# Fitting a minibinder to a flavodoxin family protein

How does a small protein cover a surface that is both oily and charged? This site on a flavodoxin family protein from Lactobacillaceae is mostly helical, with leucines, valines and aromatic rings lying beside arginines and glutamates. Burying nonpolar groups is generally favorable, but taking water away from a charge is costly unless a partner replaces it.

Target sequence: MKTLVVIGHPDVATSSTQGFFKHAAKQEAGVTWYPLVAPFDRGAERALLWAADRIIFEFPLYWYSVPAVMKAWLDEVFDDDLLGTAGDRLAGKELGLVVNTGRALKDFAPGQGQSFTLAELLRPLQALANETKMTYLTPLVVGQFAYLTERERQELLVNYRQYLTAPRPGHLADQAAWLASRLRKLAEQHPDRAPGYLGLAAVLEDNTDQLSDLRLNLDLLGDD

Starting 64-residue minibinder: MKKIKLVEGMTKEEKKQFLIDVAQEIFGFEPGMSLTEIMKKIKESKLFKPFREYLIDIYDEIKK

Computed backbone of the complex, before any changes:
């Protein structure tokens, strides 16, 4: 699977949030991390979009929307040349969003001080996915990155990597499948230790739909 | 426990490398972090509870 991350930030080099995501994305084969810089290279950007199975727009929420650079890019690049004469060159691809905000995420919950949910604010991008016949993925949202604890940053790192690489991001059964696929990668890289990795991968897959019921021998004292 | 038995035949050094490899691949920890640093962070994590408990059990076996 090929994943393209398109970053809409006016000055990526100064963003600690985007620096964190860039580092995480560089650990993943098949992921292209592509910051937008005007003037846009339409030919190169169309080629990247056509080659991707999953397209992710990654951006800070500026004035309840995408930053100006990303809006300009959408206006310039999402045209008939990209979409084709039948409008279907992107059909069947996935569109995901990675959105960060300086506000607490609870402020966007129904009945909270922001008046609108993040889902409501992101609806124009869902509409773009529908118009281009892409499958819209549940957005990955991050609030108040500067205040995340070390534990929360670690959990975000894993969640982001899963969002970029997992077959169905956000499904509980896909967490076990994602873990098993990573363990099989280790087994291929380390044949001398492969039985340990493959055995654990098989245990995780036996419980893909019931992660809280992972098959365990009588010695397990799990907290779930 | 099946998970513990999967590594039962490994030496202490093999178990250490198993934990380091898994921690780097799953949790994305930097190369060169000590096993002690890695396991501290895994113990503090809330991700993958049964899976991380298995890793902690292996680590506790190494310390014996």

All structures and outcomes here are computed, not measured, and reflect how a structure prediction model rates each variant's interface. Each trial makes one substitution in the current lead, the best binder design so far, and is compared with it.

## Trial 1: F51L

Q: Phe51, in the binder's third helix, rests against target Leu179, Leu200 and Leu204. What happens when it becomes leucine?

A: The substitution is predicted to be beneficial and is carried forward. Leu51 keeps target Leu200 and Leu204 but leaves Leu179, while binder Phe18 gains contact with Leu200. The smaller side chain may let its neighbors settle more closely.

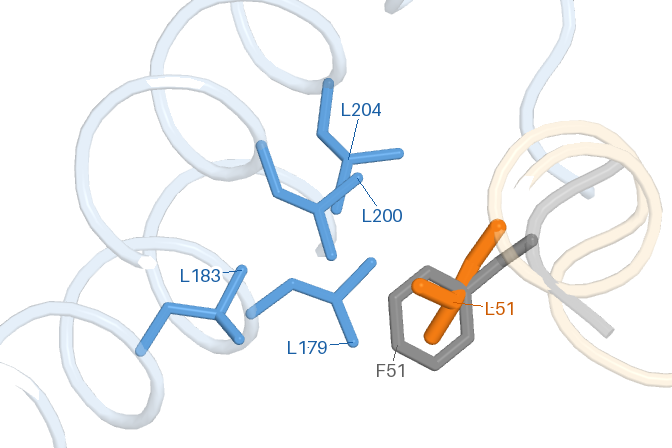
F51L beside target Leu179, Leu200 and Leu204, with the old side chain gray, the new one orange and target residues blue. Here and below, any dashes link polar atoms that lie close in one sampled model; some don't hold up in repeat predictions, and the text doesn't count them.

## Trial 2: E25L

Q: Glu25, in the binder's first helix, forms salt bridges with target Arg182 and Lys185 and touches Leu186. How does leucine fare here?

A: It is predicted to be strongly deleterious. Leu25 lies against target Arg182, Leu183 and Leu186, but both salt bridges disappear. Nonpolar contact apparently cannot repay the lost charge pairing.

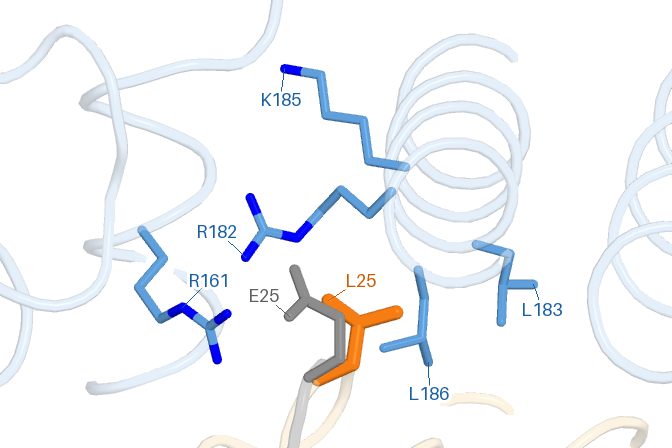
E25L with target Arg182, Lys185 and Leu186.

## Trial 3: V22F

Q: Binder Val22, also in the first helix, sits among target Leu183, Tyr197 and Leu200. What does phenylalanine do?

A: The prediction is strongly deleterious. Phe22 retains only Leu183, and binder Asp21 loses its hydrogen bond to target Tyr197, though it gains one to His190. The ring is probably too bulky for this space.

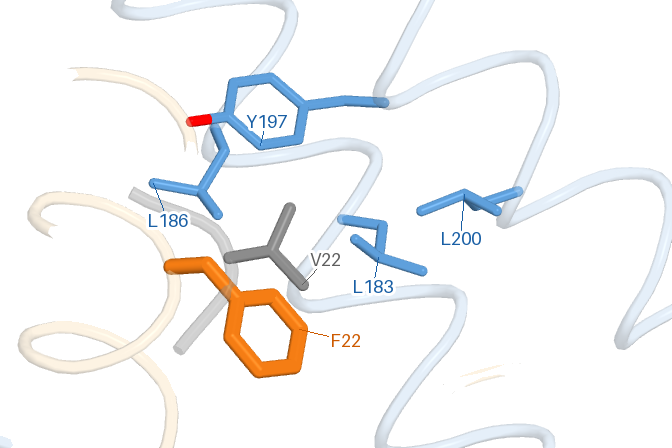
V22F among target Leu183, Tyr197 and Leu200.

## Trial 4: F48K

Q: From a binder loop, Phe48 contacts target Val158, Gln162 and Leu179. What follows a change to lysine?

A: This is predicted to be strongly deleterious. The model cannot place the variant reliably, so its contacts are unknown. Putting a charge against a largely nonpolar patch is a plausible cause.

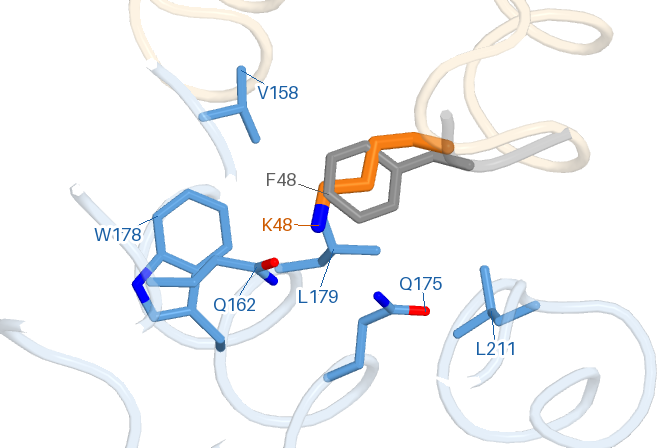
F48K, overlaid on the earlier design's pose, near target Val158, Gln162 and Leu179.

## Trial 5: L6F

Q: Leu6, in the binder's opening loop, touches target Gly199 and Leu200. How does phenylalanine compare?

A: Phenylalanine is predicted to be beneficial, making L6F/F51L the current lead. It keeps both contacts and adds target Gly196 and Val203. Glycines leave the helix backbone exposed, which likely offers a good seat for a flat ring.

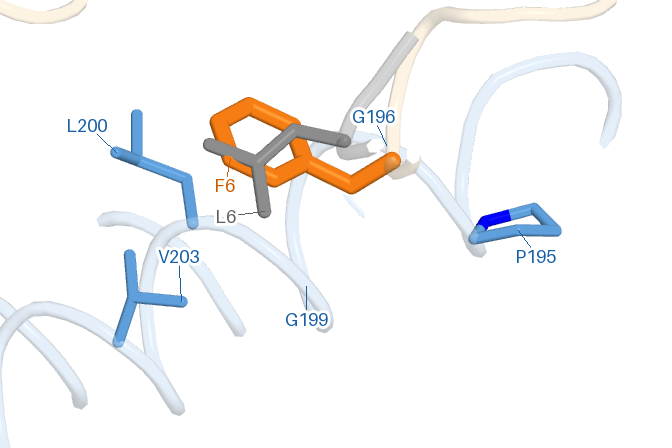
L6F against target Gly196, Gly199, Leu200 and Val203.

## Trial 6: K46I

Q: Binder loop residue Lys46 lies against the similarly charged target Arg151 and makes a backbone hydrogen bond to Glu155. What if it becomes isoleucine?

A: The change is predicted to be strongly deleterious. Ile46 touches both target residues without the charge repulsion, but the hydrogen bond is gone. A nonpolar side chain that branches near the backbone may suit this polar spot poorly.

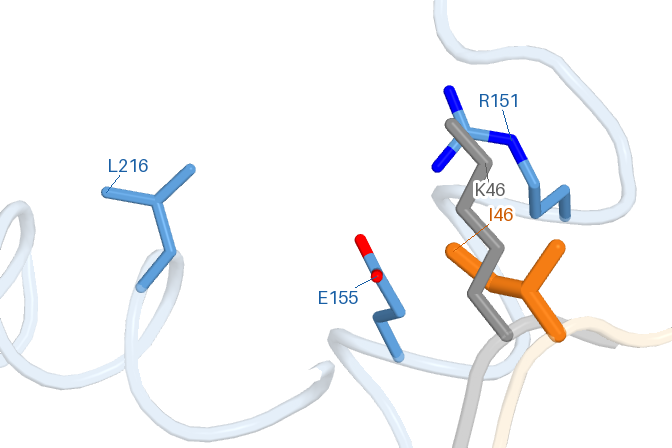
K46I beside target Arg151 and Glu155.

## Trial 7: F18I

Q: Phe18, in the binder's first helix, covers target Gly196, Tyr197 and Leu200. What is the effect of isoleucine?

A: It is predicted to be deleterious. Ile18 meets only target Arg193 and Tyr197, and binder Val22 loses touch with target Leu183 and Leu200. The broad ring seems to help seat this stretch of helix.

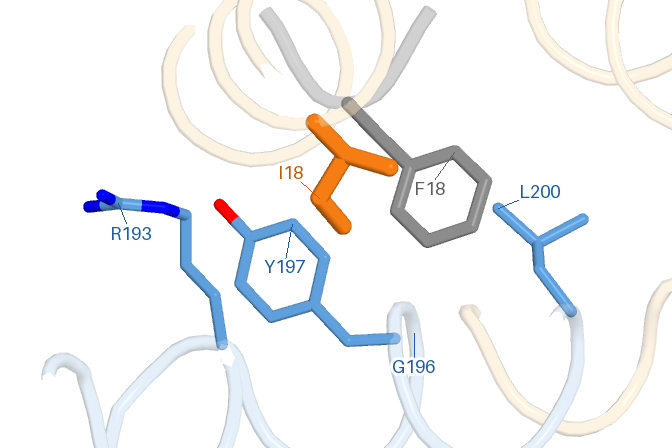
F18I with target Arg193, Gly196, Tyr197 and Leu200.

## Trial 8: E14Q

Q: Earlier in that helix, binder Glu14 only grazes target Arg193. How does glutamine fare?

A: The substitution is predicted to be neutral and is not kept. Gln14 rests more fully against Arg193, to no evident advantage. The charge at this peripheral position probably contributes little.

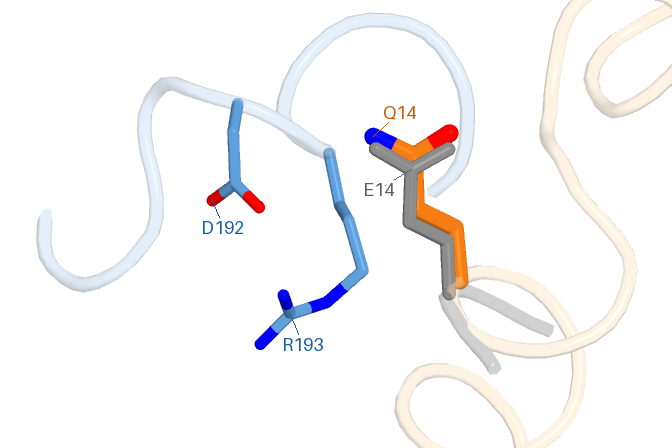
E14Q near target Asp192 and Arg193.

## Trial 9: L51H

Q: Binder Leu51 contacts target Leu200 and Leu204. What happens with histidine?

A: Histidine is predicted to be deleterious. It trades target Leu200 for Leu179, while binder Tyr54 gains a hydrogen bond to target Asn207. A polar ring likely matches this cluster of leucines less well than a compact aliphatic side chain does.

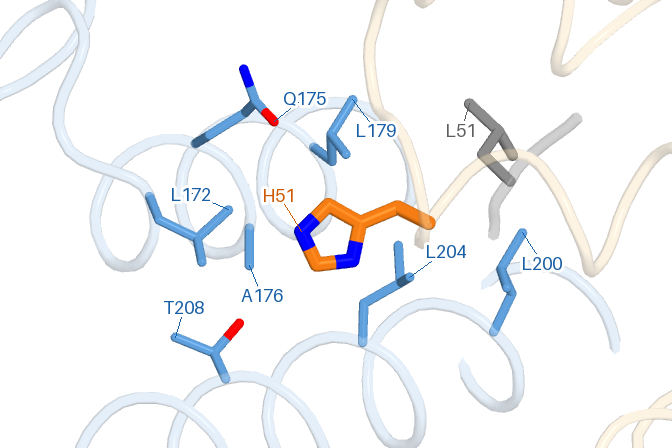
L51H among target Leu179, Leu200 and Leu204.

## Trial 10: F6Y

Q: Binder Phe6 spans target Gly196, Gly199, Leu200 and Val203. What does tyrosine, with its extra hydroxyl, do?

A: The predicted effect is deleterious. Of those four contacts, Tyr6 holds only Gly199 and Val203. The hydroxyl's need for water or a polar partner may draw the ring out of position.

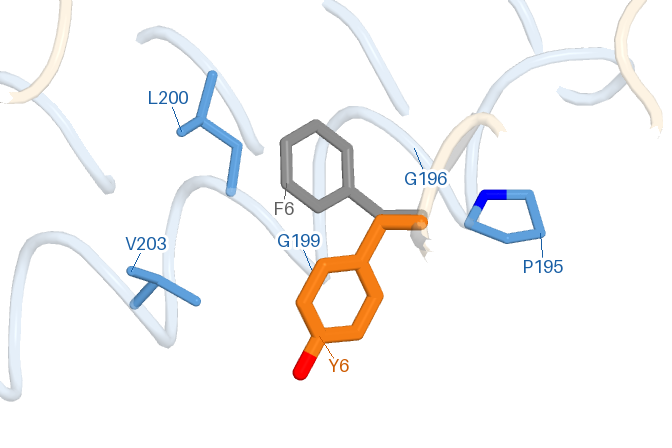
F6Y against target Gly196, Gly199, Leu200 and Val203.

## Trial 11: E25Q

Q: Binder Glu25 pairs with target Arg182 and Lys185. How does glutamine, similar in shape but uncharged, compare?

A: It is predicted to be strongly deleterious, and no dependable bound arrangement emerges. Because the size hardly changes, the result points to the negative charge as the important feature.

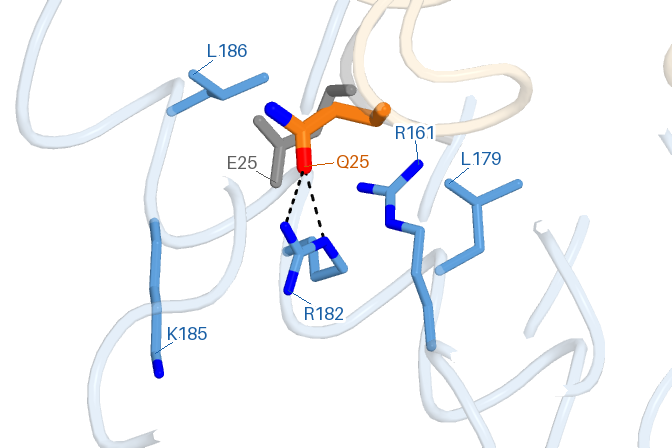
E25Q with target Arg161, Arg182 and Lys185.

## Trial 12: I26W

Q: Late in the first helix, binder Ile26 nestles against target Trp178, Leu179 and Arg182, with a backbone hydrogen bond to Arg161. What does tryptophan bring?

A: Tryptophan is predicted to be strongly deleterious. It keeps the hydrogen bond and exchanges target Arg182 for Gln175, but the binder shifts, and its Phe6, Phe18 and Val22 each lose a contact. The large ring probably fits only by displacing the binder.

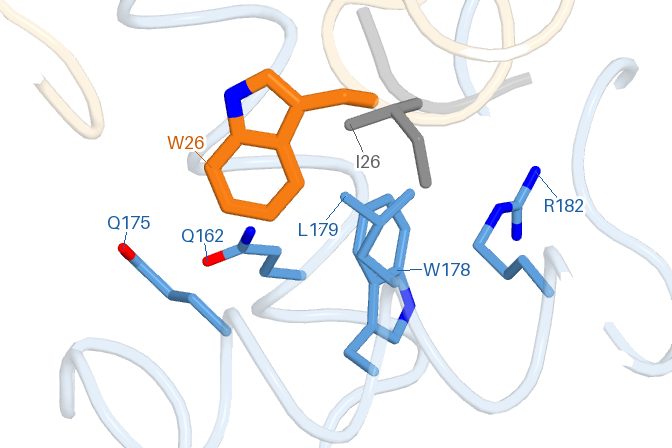
I26W beside target Gln175, Trp178, Leu179 and Arg182.

## Trial 13: E25W

Q: Besides forming salt bridges, binder Glu25 lies along target Arg182, Lys185 and Leu186. What if tryptophan takes its place?

A: The outcome is predicted to be strongly deleterious, with a placement too uncertain to read contacts from. Like leucine and glutamine, tryptophan lacks the negative charge, which is the simplest explanation for all three results.

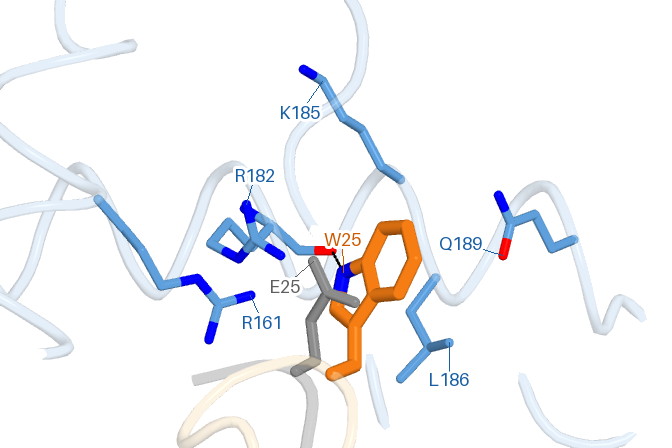
E25W near target Arg182, Lys185 and Leu186.

## Trial 14: K46H

Q: Binder Lys46 sits by target Arg151 and has its backbone hydrogen bond to Glu155. How does histidine fare?

A: This substitution is predicted to be neutral, so lysine stays. His46 preserves the backbone bond and adds a hydrogen bond to target Arg151. Set beside isoleucine, it suggests that polarity and the backbone bond matter more than relieving repulsion.

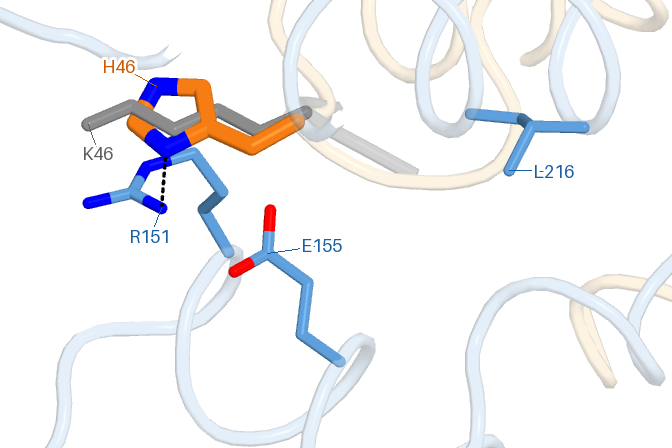
K46H beside target Arg151 and Glu155.

## Trial 15: Y54Q

Q: Tyr54, in the binder's third helix, leans on target Leu200 and Val203. What follows a change to glutamine?

A: The prediction is neutral, and the current lead stands. Gln54 reaches the same two residues, so these contacts do not appear to require a ring.

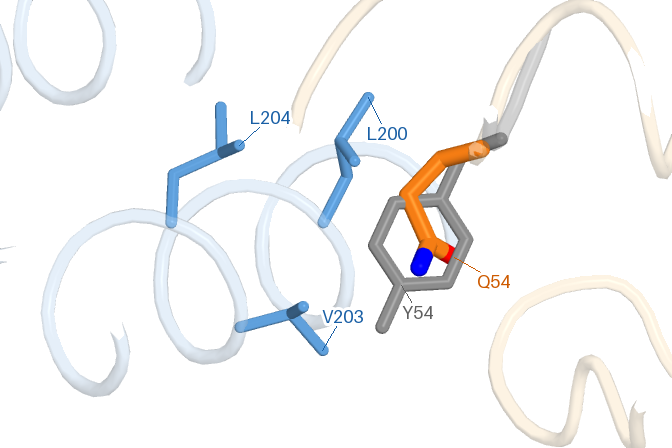
Y54Q with target Leu200, Val203 and Leu204.

## Trial 16: F29A

Q: Phe29, in the loop after the binder's first helix, rests on target Gln154. What does alanine do?

A: Alanine is predicted to be strongly deleterious. It makes no consistent target contact, binder Glu30 loses its hydrogen bond to target His23, and binder Val22 parts from target Leu183 and Leu200. The ring may brace the loop and the adjoining helix.

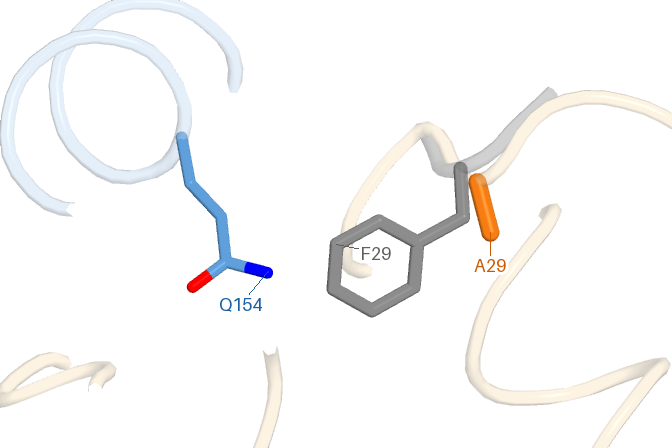
F29A next to target Gln154.

## Trial 17: L47A

Q: Binder loop residue Leu47 contacts target Glu155 and Val158. How does alanine compare?

A: It is predicted to be deleterious. Ala47 merely brushes target Glu155 and Leu214, and binder Lys46 no longer rests against target Arg151. A methyl group is probably too short to fill the space.

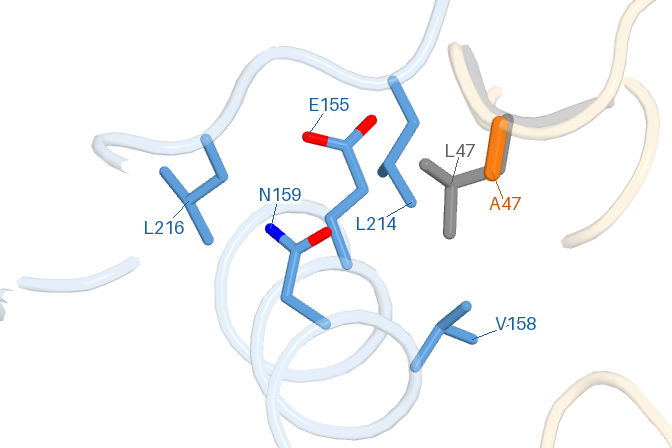
L47A near target Glu155, Val158 and Leu214.

## The final design: L6F/F51L

The best design overall carries L6F/F51L. Its interface is modelled with confidence and is predicted to be far better than that of the starting design.

Final sequence: MKKIKFVEGMTKEEKKQFLIDVAQEIFGFEPGMSLTEIMKKIKESKLFKPLREYLIDIYDEIKK

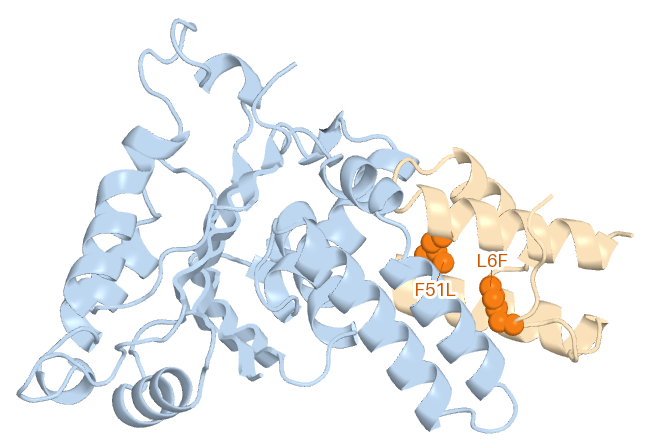
The whole complex, with the target pale blue, the binder pale orange and the L6F/F51L side chains as orange spheres.

## What this target wants from a binder

The predictions favor nonpolar side chains of well-matched size along the target helix from Gly196 to Leu204. On the binder, that means phenylalanine at positions 6 and 18, a small valine at 22 and leucine at 51. Binder Ile26, Phe29, Leu47 and Phe48 extend the packing across the neighboring helices.

Among polar features, they favor a negative charge at binder position 25, facing target Arg182 and Lys185, and a polar residue at binder position 46 that preserves the backbone bond to target Glu155. Binder positions 14 and 54 both tolerate glutamine.

The changes to avoid in the binder, on these predictions, are large rings at 22 or 26, an uncharged residue at 25, isoleucine at 18 or 46, added polarity at 6, 48 or 51, and trimming 29 or 47 to alanine.